Q: The target is the phage gp6-like head-tail connector protein from Candidatus Falkowbacteria bacterium. The structures and binding verdicts discussed here all come from computer models; none has been measured.
Target sequence: MGTYISQSDVENVFGEDNVLVWSDLDASDSVDATRIATGIATAEEDVENRFRDGDYAIPFSSALSTIKDWCAKLAGLWLYECRPKRDSDTDDEYYAKMREQVDVDIDAYTSGQRRLNLTRADSGSPRAPVVV
Starting antibody, heavy then light variable domain, each numbered from its own first residue: VH: EVQLQESGPSLVKPSQTLSLTCSVTGDSIANNAQSWIRKFPGNKLEYMGYIAKGGVIFYHPSLKSRISITRDTSKNQHYLQLSSVTTEDTATYYCANNNYKYWGEGTLVTVSA VL: DIVLTQSPATLSVTPGDSVSLSCRASQSVYSRLHWYQQKSHESPRLLIKYARIRVSGIPSRFSGSGSGTDFTLSINSVETEDFGMYFCQQNVRFRYTFGGGTKLEIK

The two are predicted to dock like this:
Amino acid sequence: MGTYISQSDVENVFGEDNVLVWSDLDASDSVDATRIATGIATAEEDVENRFRDGDYAIPFSSALSTIKDWCAKLAGLWLYECRPKRDSDTDDEYYAKMREQVDVDIDAYTSGQRRLNLTRADSGSPRAPVVV
Amino acid sequence: EVQLQESGPSLVKPSQTLSLTCSVTGDSIANNAQSWIRKFPGNKLEYMGYIAKGGVIFYHPSLKSRISITRDTSKNQHYLQLSSVTTEDTATYYCANNNYKYWGEGTLVTVSA
Amino acid sequence: DIVLTQSPATLSVTPGDSVSLSCRASQSVYSRLHWYQQKSHESPRLLIKYARIRVSGIPSRFSGSGSGTDFTLSINSVETEDFGMYFCQQNVRFRYTFGGGTKLEIK
Repeated sequence: MGTYISQSDVENVFGEDNVLVWSDLDASDSVDATRIATGIATAEEDVENRFRDGDYAIPFSSALSTIKDWCAKLAGLWLYECRPKRDSDTDDEYYAKMREQVDVDIDAYTSGQRRLNLTRADSGSPRAPVVV
Repeated sequence: EVQLQESGPSLVKPSQTLSLTCSVTGDSIANNAQSWIRKFPGNKLEYMGYIAKGGVIFYHPSLKSRISITRDTSKNQHYLQLSSVTTEDTATYYCANNNYKYWGEGTLVTVSA
Repeated sequence: DIVLTQSPATLSVTPGDSVSLSCRASQSVYSRLHWYQQKSHESPRLLIKYARIRVSGIPSRFSGSGSGTDFTLSINSVETEDFGMYFCQQNVRFRYTFGGGTKLEIK
């Protein structure tokens, strides 16, 4: 269980079969709950670090659907990318584009083009985006 | 303020194991990922390995057979061991945490016969 | 591994000049490129994270730009405390790498 998301949030994005296959590096035919939890923790830390020292309190004051979506995508991408590289991986380009879109979307909020409705680092009300 | 301090021997003989400790104050190491980086003569930086918040460990492939990274959250310390060292392992060793925002002072380790 | 190539290796300038330091990746690192400063006898200091985000406490004369494979660190009106080494670093996947560095020195 992560701070913002759970295993089911990752599975809702990528499907249970993909999460099972990507987490199971030991061919046990079952999910590796420890690897999934690590992927979730890594993704949540990545998102938090993008916003740390900016306008919003960290940890985020609530798990907005936008934050959950970023974390779930980044966690599943982490699981996919931690697998040994295979010559037949035709999905690499698809998932590379997904990572790019997540990064672009987050950049819109860290640059101040968009705002999250969350508690600010200065404990104030939500305010106009900050230009960085 | 988070502070990191590396400690360990400054001189190690070839074929021995280099052992370093990173002591952390100002935050619990259980809250962040922890990493080791070294700087060779000539200003080349090399990422050595990383222990994630959840305890999963990742090593640079070139070091995988000789490196061990561990931690003790009750002492707020994490550790590097590098076995079978050669003169090519002479470097300044740094510990760092959480997106490399916080680094230790670094410790020079010389591998010499 | 993703190779980061920094250029120039050395950049000699007078205080007050504006400079640009380049980092090129061998494959896309998206926006996951970070810039560090290291002065003599000091540990590295993170300046810019995720290509463009200035870390708290870093002077506004530092800025970063780029995405994908080509990145730039800009310093407007170099000050005497800015001389030292500058490194880029990528954190795509768990195989993080650093560039070879650019030395910023006084002319």

Q: The first variant combines heavy N32S in CDR-H1 with light Y50D and R52K in CDR-L2 and light F94L in CDR-L3. Would you expect it to help this binder engage the target?

A: No, it should hinder engagement, and by a large margin. In the reference, light Tyr50 hydrogen-bonds to the target's Asp46 and packs against Asn49 and Arg50, light Arg52 forms a salt bridge with Asp107, and light Phe94 rests on Cys82. Heavy Asn32 makes only slight contact with Glu45. The variant has no dependable predicted placement, so its contacts can't be read. One likely factor is that Y50D sets a negative charge near Asp46, but four swaps arrive together and none can be singled out. The starting design remains the reference.

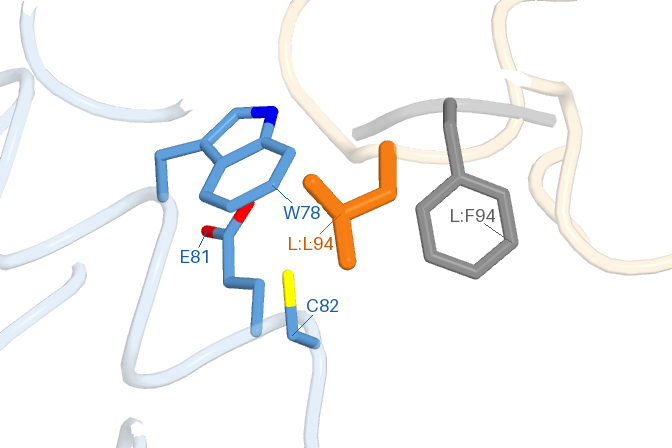
Close-up of light F94L, with the old side chain in gray, the new one in orange and the target's Trp78, Glu81 and Cys82 in blue. Only one of the repeated predictions is pictured each time, with dashes for its possible hydrogen bonds; the description keeps to bonds found in a majority of the models.

Q: Next come heavy A33V in CDR-H1, heavy F58P in CDR-H2, light R32M in CDR-L1 and light F94W in CDR-L3. Does this variant hold on to the target more tightly?

A: Seemingly not; its predicted grip is far weaker. Heavy Ala33 offers a backbone hydrogen bond to Glu45, and heavy Phe58 packs on Trp78 and Cys82. Light Arg32 pairs with Asp46 and Asp103, though it also lies near the like-charged Arg50 and Arg99. With the swaps, the model finds no reliable pose. Losing the aromatic ring at heavy 58 and the charge at light 32 may both cost something, but the shares can't be separated. The reference stays put.

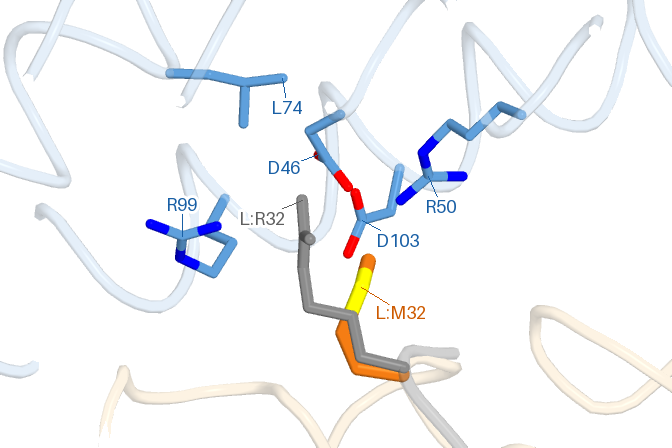
Close-up of light R32M, the variant laid onto the earlier design's pose, with the target's Asp46, Arg50, Leu74, Arg99 and Asp103.

Q: Say whether heavy A52N + V56S in CDR-H2, heavy N98W in CDR-H3 and light S31H in CDR-L1 hurt or help the binder's binding.

A: They hurt, and heavily, by prediction. Heavy Val56 packs on Thr38 in the reference; the other three touch the target only lightly, heavy Ala52 at Thr38 and Thr42, heavy Asn98 at Glu45, Asn49 and Arg52, and light Ser31 at Arg50, Asp103 and Asp107. The variant yields no trustworthy pose. Serine is smaller and more polar than valine, so weaker packing at heavy 56 is plausible, but the group hides each swap's effect. It is not carried forward.

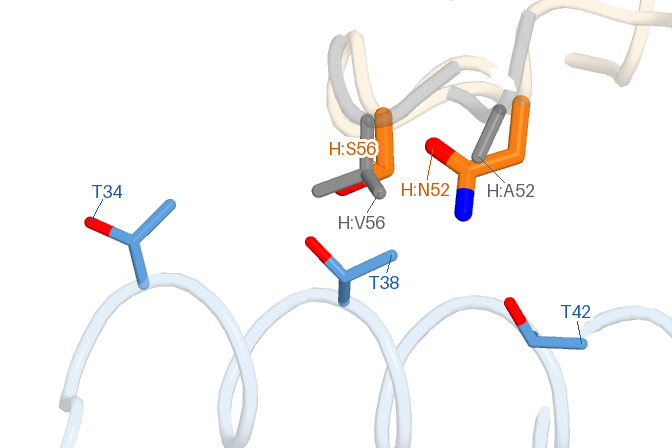
Close-up of heavy V56S and A52N, the variant laid onto the earlier design's pose, with the target's Thr34, Thr38 and Thr42.

Q: Light S31K changes a single CDR-L1 residue. Should I prioritize it when choosing which binders to make?

A: No, deprioritize it; predicted binding falls sharply. Serine sits lightly beside Arg50, Asp103 and Asp107. A lysine there could in principle pair with either aspartate, yet the model reaches no settled pose, and the contacts don't say why. The starting design is still the reference.

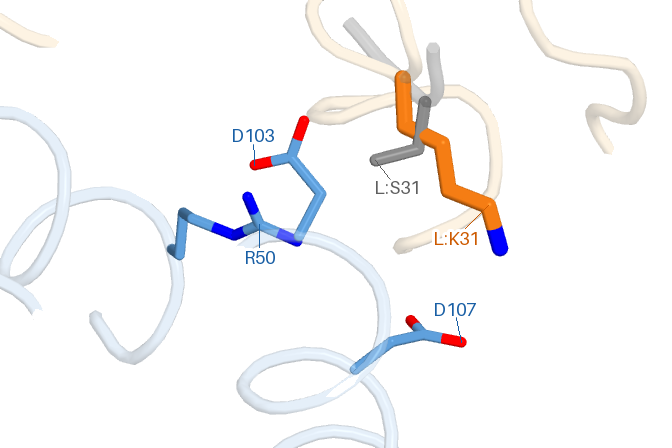
Close-up of light S31K with the target's Arg50, Asp103 and Asp107.

Q: Would you expect heavy A33V, on its own in CDR-H1, to help engagement?

A: No, it should hinder engagement badly. Heavy Ala33's backbone hydrogen-bonds to Glu45, and with valine the predicted pose is no longer dependable. Valine keeps the same backbone groups, so the likelier trouble is its extra bulk. This swap also belonged to the second variant, and here it is damaging alone. The reference is unchanged.

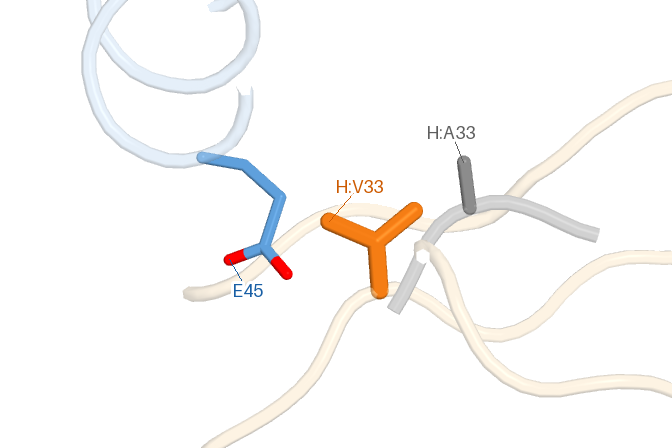
Close-up of heavy A33V with the target's Glu45.

Q: Take heavy A52L in CDR-H2, light S31K in CDR-L1 and light R93K in CDR-L3 together. Does this variant grip the target more tightly?

A: Seemingly yes; it is predicted to bind better and becomes the new reference. Heavy Leu52 packs on Ala41, where alanine made only slight contact with Thr38 and Thr42. Light Lys31 now forms a salt bridge with Asp107. At light 93, arginine's packing on Glu81 and hydrogen bond to its backbone shrink to a faint touch. Elsewhere, heavy Asn99 gains packing on Arg52 and light Ser56 loses its packing on Asp53. The nonpolar and charge-paired contacts probably outweigh the losses. Light S31K fails alone but is tolerated in this company, and the trio doesn't show which partner matters.

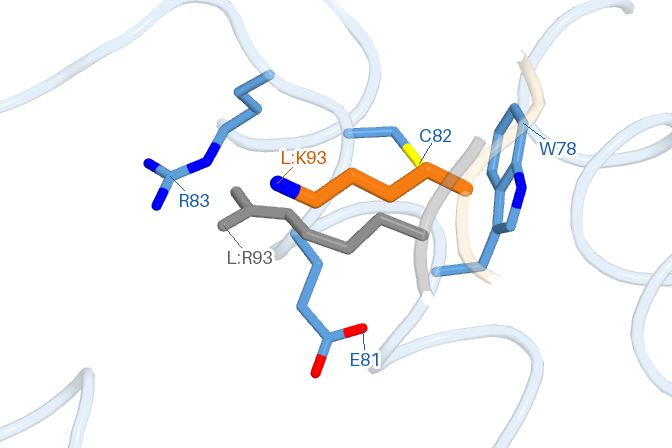
Close-up of light R93K with the target's Trp78, Glu81, Cys82 and Arg83.

Q: Does heavy K53R, alone in CDR-H2, hurt or help binding?

A: It hurts, with a large predicted drop. That is puzzling, because arginine keeps lysine's hydrogen bond to Thr3 and salt bridge with Glu48, and heavy Asn99 even gains packing on Asn49. The contacts do not explain the fall. The reference keeps Lys53.

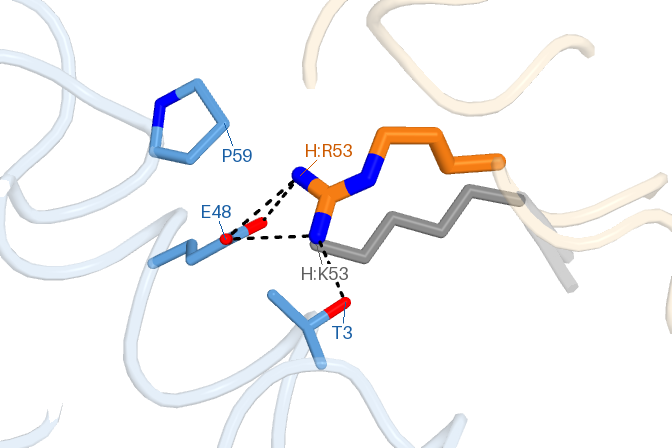
Close-up of heavy K53R with the target's Thr3, Glu48 and Pro59.

Q: Now heavy K53R + V56I in CDR-H2, heavy Y100N in CDR-H3 and light S56D in CDR-L2. Should I prioritize this variant?

A: Yes, prioritize it; predicted binding rises, and all four swaps enter the reference. Heavy Arg53 again holds Thr3 and Glu48, though it now lies near the like-charged Arg52. Heavy Ile56 packs on Ala41 as well as Thr38, plausibly because it is larger than valine. Heavy 100 has no steady contact before or after, and light Asp56 loses serine's faint touch on Asp53. Heavy Asn31 gains a backbone hydrogen bond to Arg52, heavy Leu52 adds packing on Glu45, and heavy Asn99 shifts from Arg52 to Asn49. K53R fares badly alone but not here, and the group doesn't reveal which companion makes the difference.

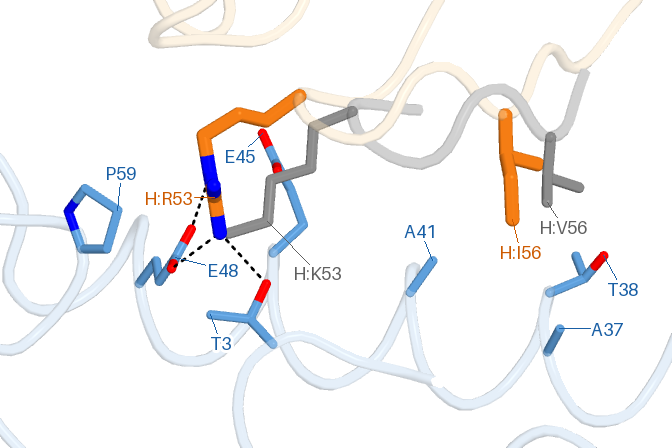
Close-up of heavy K53R and V56I with the target's Thr3, Ala37, Thr38, Ala41, Glu45, Glu48 and Pro59.

Q: Would you expect heavy L52R in CDR-H2 to help the binder engage?

A: No, it should hinder engagement strongly. Heavy Leu52 packs on Ala41 and Glu45. Arginine might look suited to Glu45, but the model gives no firm pose, perhaps because a charged side chain is a poor substitute for leucine against Ala41. Leu52 stays in the reference.

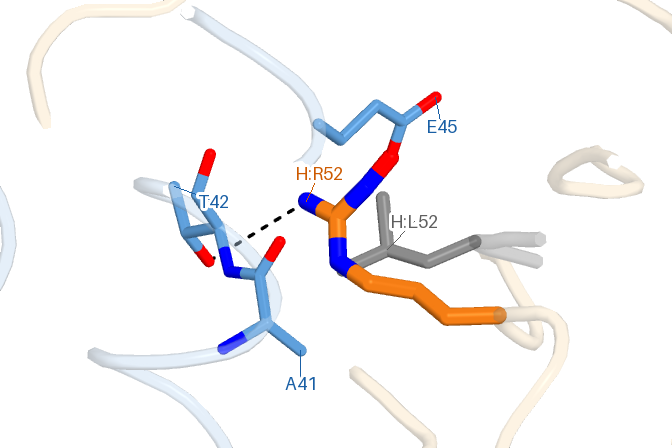
Close-up of heavy L52R with the target's Ala41, Thr42 and Glu45.

Q: Consider heavy K101L in CDR-H3 with light Y30F and R32L in CDR-L1 and light F94Y in CDR-L3. Does this variant hold on more tightly?

A: Seemingly not; its predicted grip loosens greatly. Heavy Lys101 has a salt bridge with Asp53. Light Tyr30 hydrogen-bonds to Glu81 and packs on Glu81, Ala96, Arg99 and Glu100. Light Arg32 pairs with Asp46 and Asp103, and light Phe94 packs on Trp78. No reliable pose survives the swaps. Both leucines remove a charge that pairs with target aspartates, a likely but unisolated cost. The reference is unchanged.

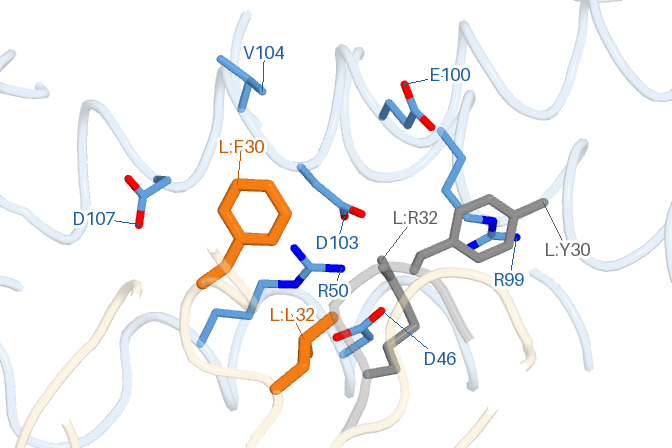
Close-up of light R32L and Y30F with the target's Asp46, Arg50, Arg99, Glu100, Asp103, Val104 and Asp107.

Q: Does light V92L in CDR-L3 hurt or help binding?

A: It helps, by prediction, and the reference takes it on. Light Val92 only grazes Trp78 and Glu81, whereas Leu92 packs on Arg99, probably thanks to its longer side chain. Light Ile53 also gains packing on Arg50. As the only swap, V92L earns the credit.

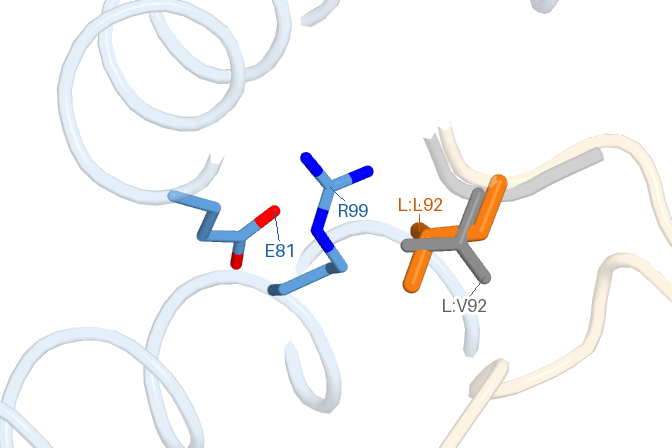
Close-up of light V92L with the target's Glu81 and Arg99.

Q: Should I prioritize heavy I56Q in CDR-H2 combined with light Y30F in CDR-L1, Y50I in CDR-L2 and L92F in CDR-L3?

A: No, deprioritize it; predicted binding falls steeply. The reference has heavy Ile56 on Thr38, light Tyr30 on Ala96, Arg99 and Glu100, and light Leu92 on Arg99. Light Tyr50 hydrogen-bonds to Asp46 and packs on Asp46, Asn49 and Arg50. The variant has no dependable pose. Isoleucine cannot replace tyrosine's side-chain hydrogen bond, one plausible loss among four. Nothing is carried forward.

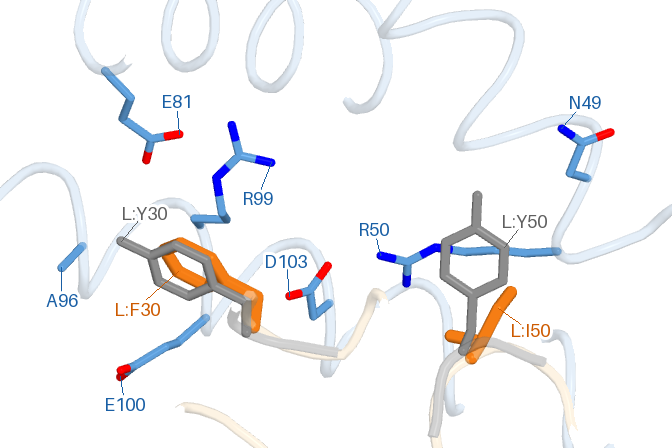
Close-up of light Y50I and Y30F, the variant laid onto the earlier design's pose, with the target's Asn49, Arg50, Glu81, Ala96, Arg99, Glu100 and Asp103.

Q: Would you expect light R32N in CDR-L1 to help this binder engage?

A: Yes, it should help, and it enters the reference. Arg32 forms salt bridges with Asp46 and Asp103 but crowds its positive charge against Arg50 and Arg99. Asn32 gives up the salt bridges and hydrogen-bonds to Asp46 and Arg99 instead. Relief from like-charge repulsion is the likely benefit. Heavy Arg53 gains a backbone hydrogen bond to Glu45, while heavy Asn99 and light Tyr50 lose theirs to Asn49 and Asp46.

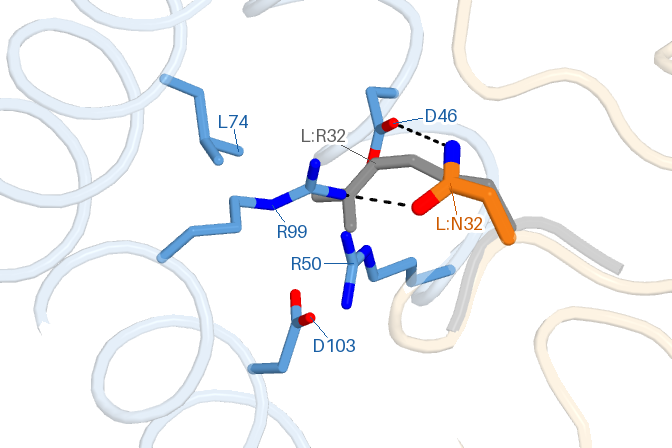
Close-up of light R32N with the target's Asp46, Arg50, Leu74, Arg99 and Asp103.

Q: Do heavy N98Y + N99T in CDR-H3 and light I53T in CDR-L2 tighten the hold?

A: Seemingly not; the predicted grip loosens plainly, though less drastically than in the collapsed variants. Heavy Asn98 trades hydrogen bonds to Arg52 and Asp53 for tyrosine packing on Arg52. Heavy Thr99 keeps the packing on Asn49 and adds a hydrogen bond. Light Thr53 loses isoleucine's contact with Arg50 and Thr110, plausibly because it is less nonpolar. Backbone hydrogen bonds from heavy Asn31 and Arg53 also vanish, while heavy Ala33 regains its own to Glu45. The blame is shared, and the reference stands.

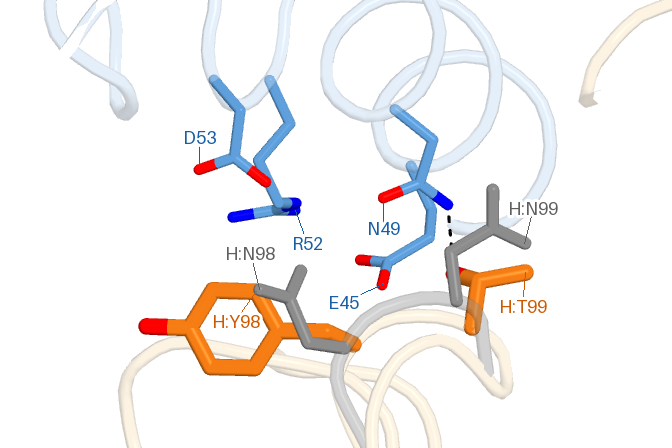
Close-up of heavy N98Y and N99T with the target's Glu45, Asn49, Arg52 and Asp53.

Q: Light K49E reverses a framework charge. Does it hurt or help?

A: It hurts, and the predicted loss is large. The Lys49 side chain hydrogen-bonds to the backbone of Asn49 and Arg52; Glu49 merely brushes Asn49. Losing those hydrogen bonds is the likely cost. The reference keeps its lysine.

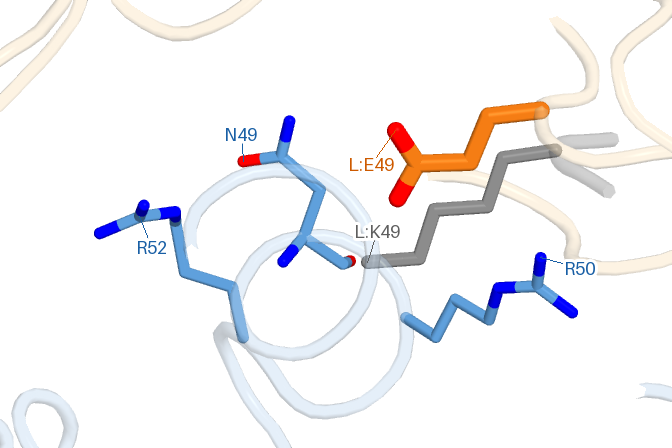
Close-up of light K49E with the target's Asn49, Arg50 and Arg52.

Q: Should I prioritize heavy F58Y in CDR-H2 with light N32R in CDR-L1, I53T in CDR-L2 and R95P in CDR-L3?

A: No, deprioritize it; predicted binding drops severely. Heavy Phe58 packs on Thr38, light Asn32 hydrogen-bonds to Asp46 and Arg99, and light Ile53 packs on Arg50 and Thr110. Light Arg95 has no steady contact. The variant's pose is unreliable. N32R restores a positive charge beside Arg50 and Arg99, a probable penalty, but its share is unknown. The reference is retained.

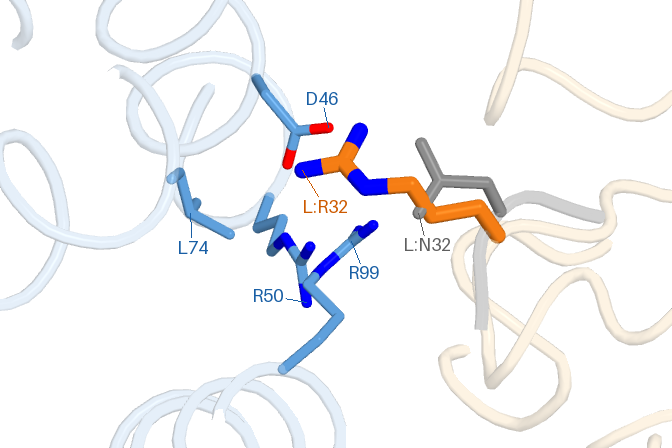
Close-up of light N32R, the variant laid onto the earlier design's pose, with the target's Asp46, Arg50, Leu74 and Arg99.

Q: Which design is the overall best?

A: The one completed by light R32N, predicted to bind far better than the start. It carries heavy A52L + K53R + V56I + Y100N and light S31K + R32N + S56D + V92L + R93K.
Best design, heavy then light: VH: EVQLQESGPSLVKPSQTLSLTCSVTGDSIANNAQSWIRKFPGNKLEYMGYILRGGIIFYHPSLKSRISITRDTSKNQHYLQLSSVTTEDTATYYCANNNNKYWGEGTLVTVSA VL: DIVLTQSPATLSVTPGDSVSLSCRASQSVYKNLHWYQQKSHESPRLLIKYARIRVDGIPSRFSGSGSGTDFTLSINSVETEDFGMYFCQQNLKFRYTFGGGTKLEIK

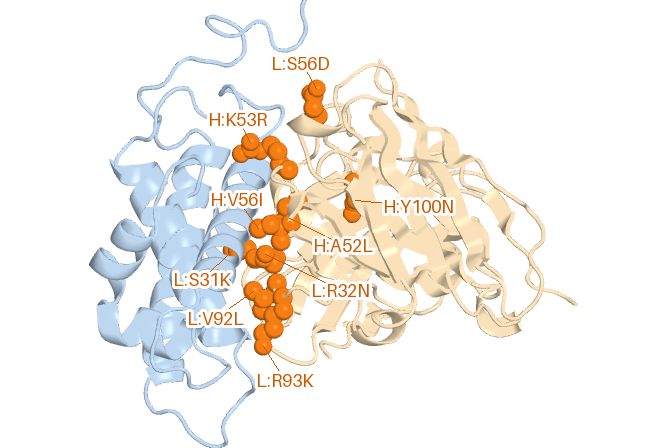
The whole final complex, target pale blue and binder pale orange, with side chains that differ from the start as orange spheres.

Q: What does this target want from a binder?

A: The predictions favor a nonpolar heavy CDR-H2 against the helix around Thr38 and Ala41: leucine at 52, isoleucine at 56 and phenylalanine at 58. Only L52R is isolated there; polar swaps at 56 and replacements of Phe58 fail in groups. Heavy 33 should stay small, since valine fails alone.

Charge should match its neighbors. Heavy Lys101 faces Asp53, heavy Arg53 faces Glu48, and light Lys31 and Arg52 face Asp107. Light Lys49 is worth keeping for its hydrogen bonds to the target's backbone. Near Arg50 and Arg99, a neutral, polar asparagine at light 32 is favored over arginine.

Light Leu92 is favored over valine. Tyrosines at light 30 and 50, isoleucine at light 53 and asparagines at heavy 98 and 99 also look worth keeping, though the evidence comes only from grouped swaps.

Avoid bulk at heavy 33, charge at heavy 52 and an acid at light 49. Be wary, too, of judging a swap by one background: light S31K and heavy K53R each fail alone, yet sit in improved combinations.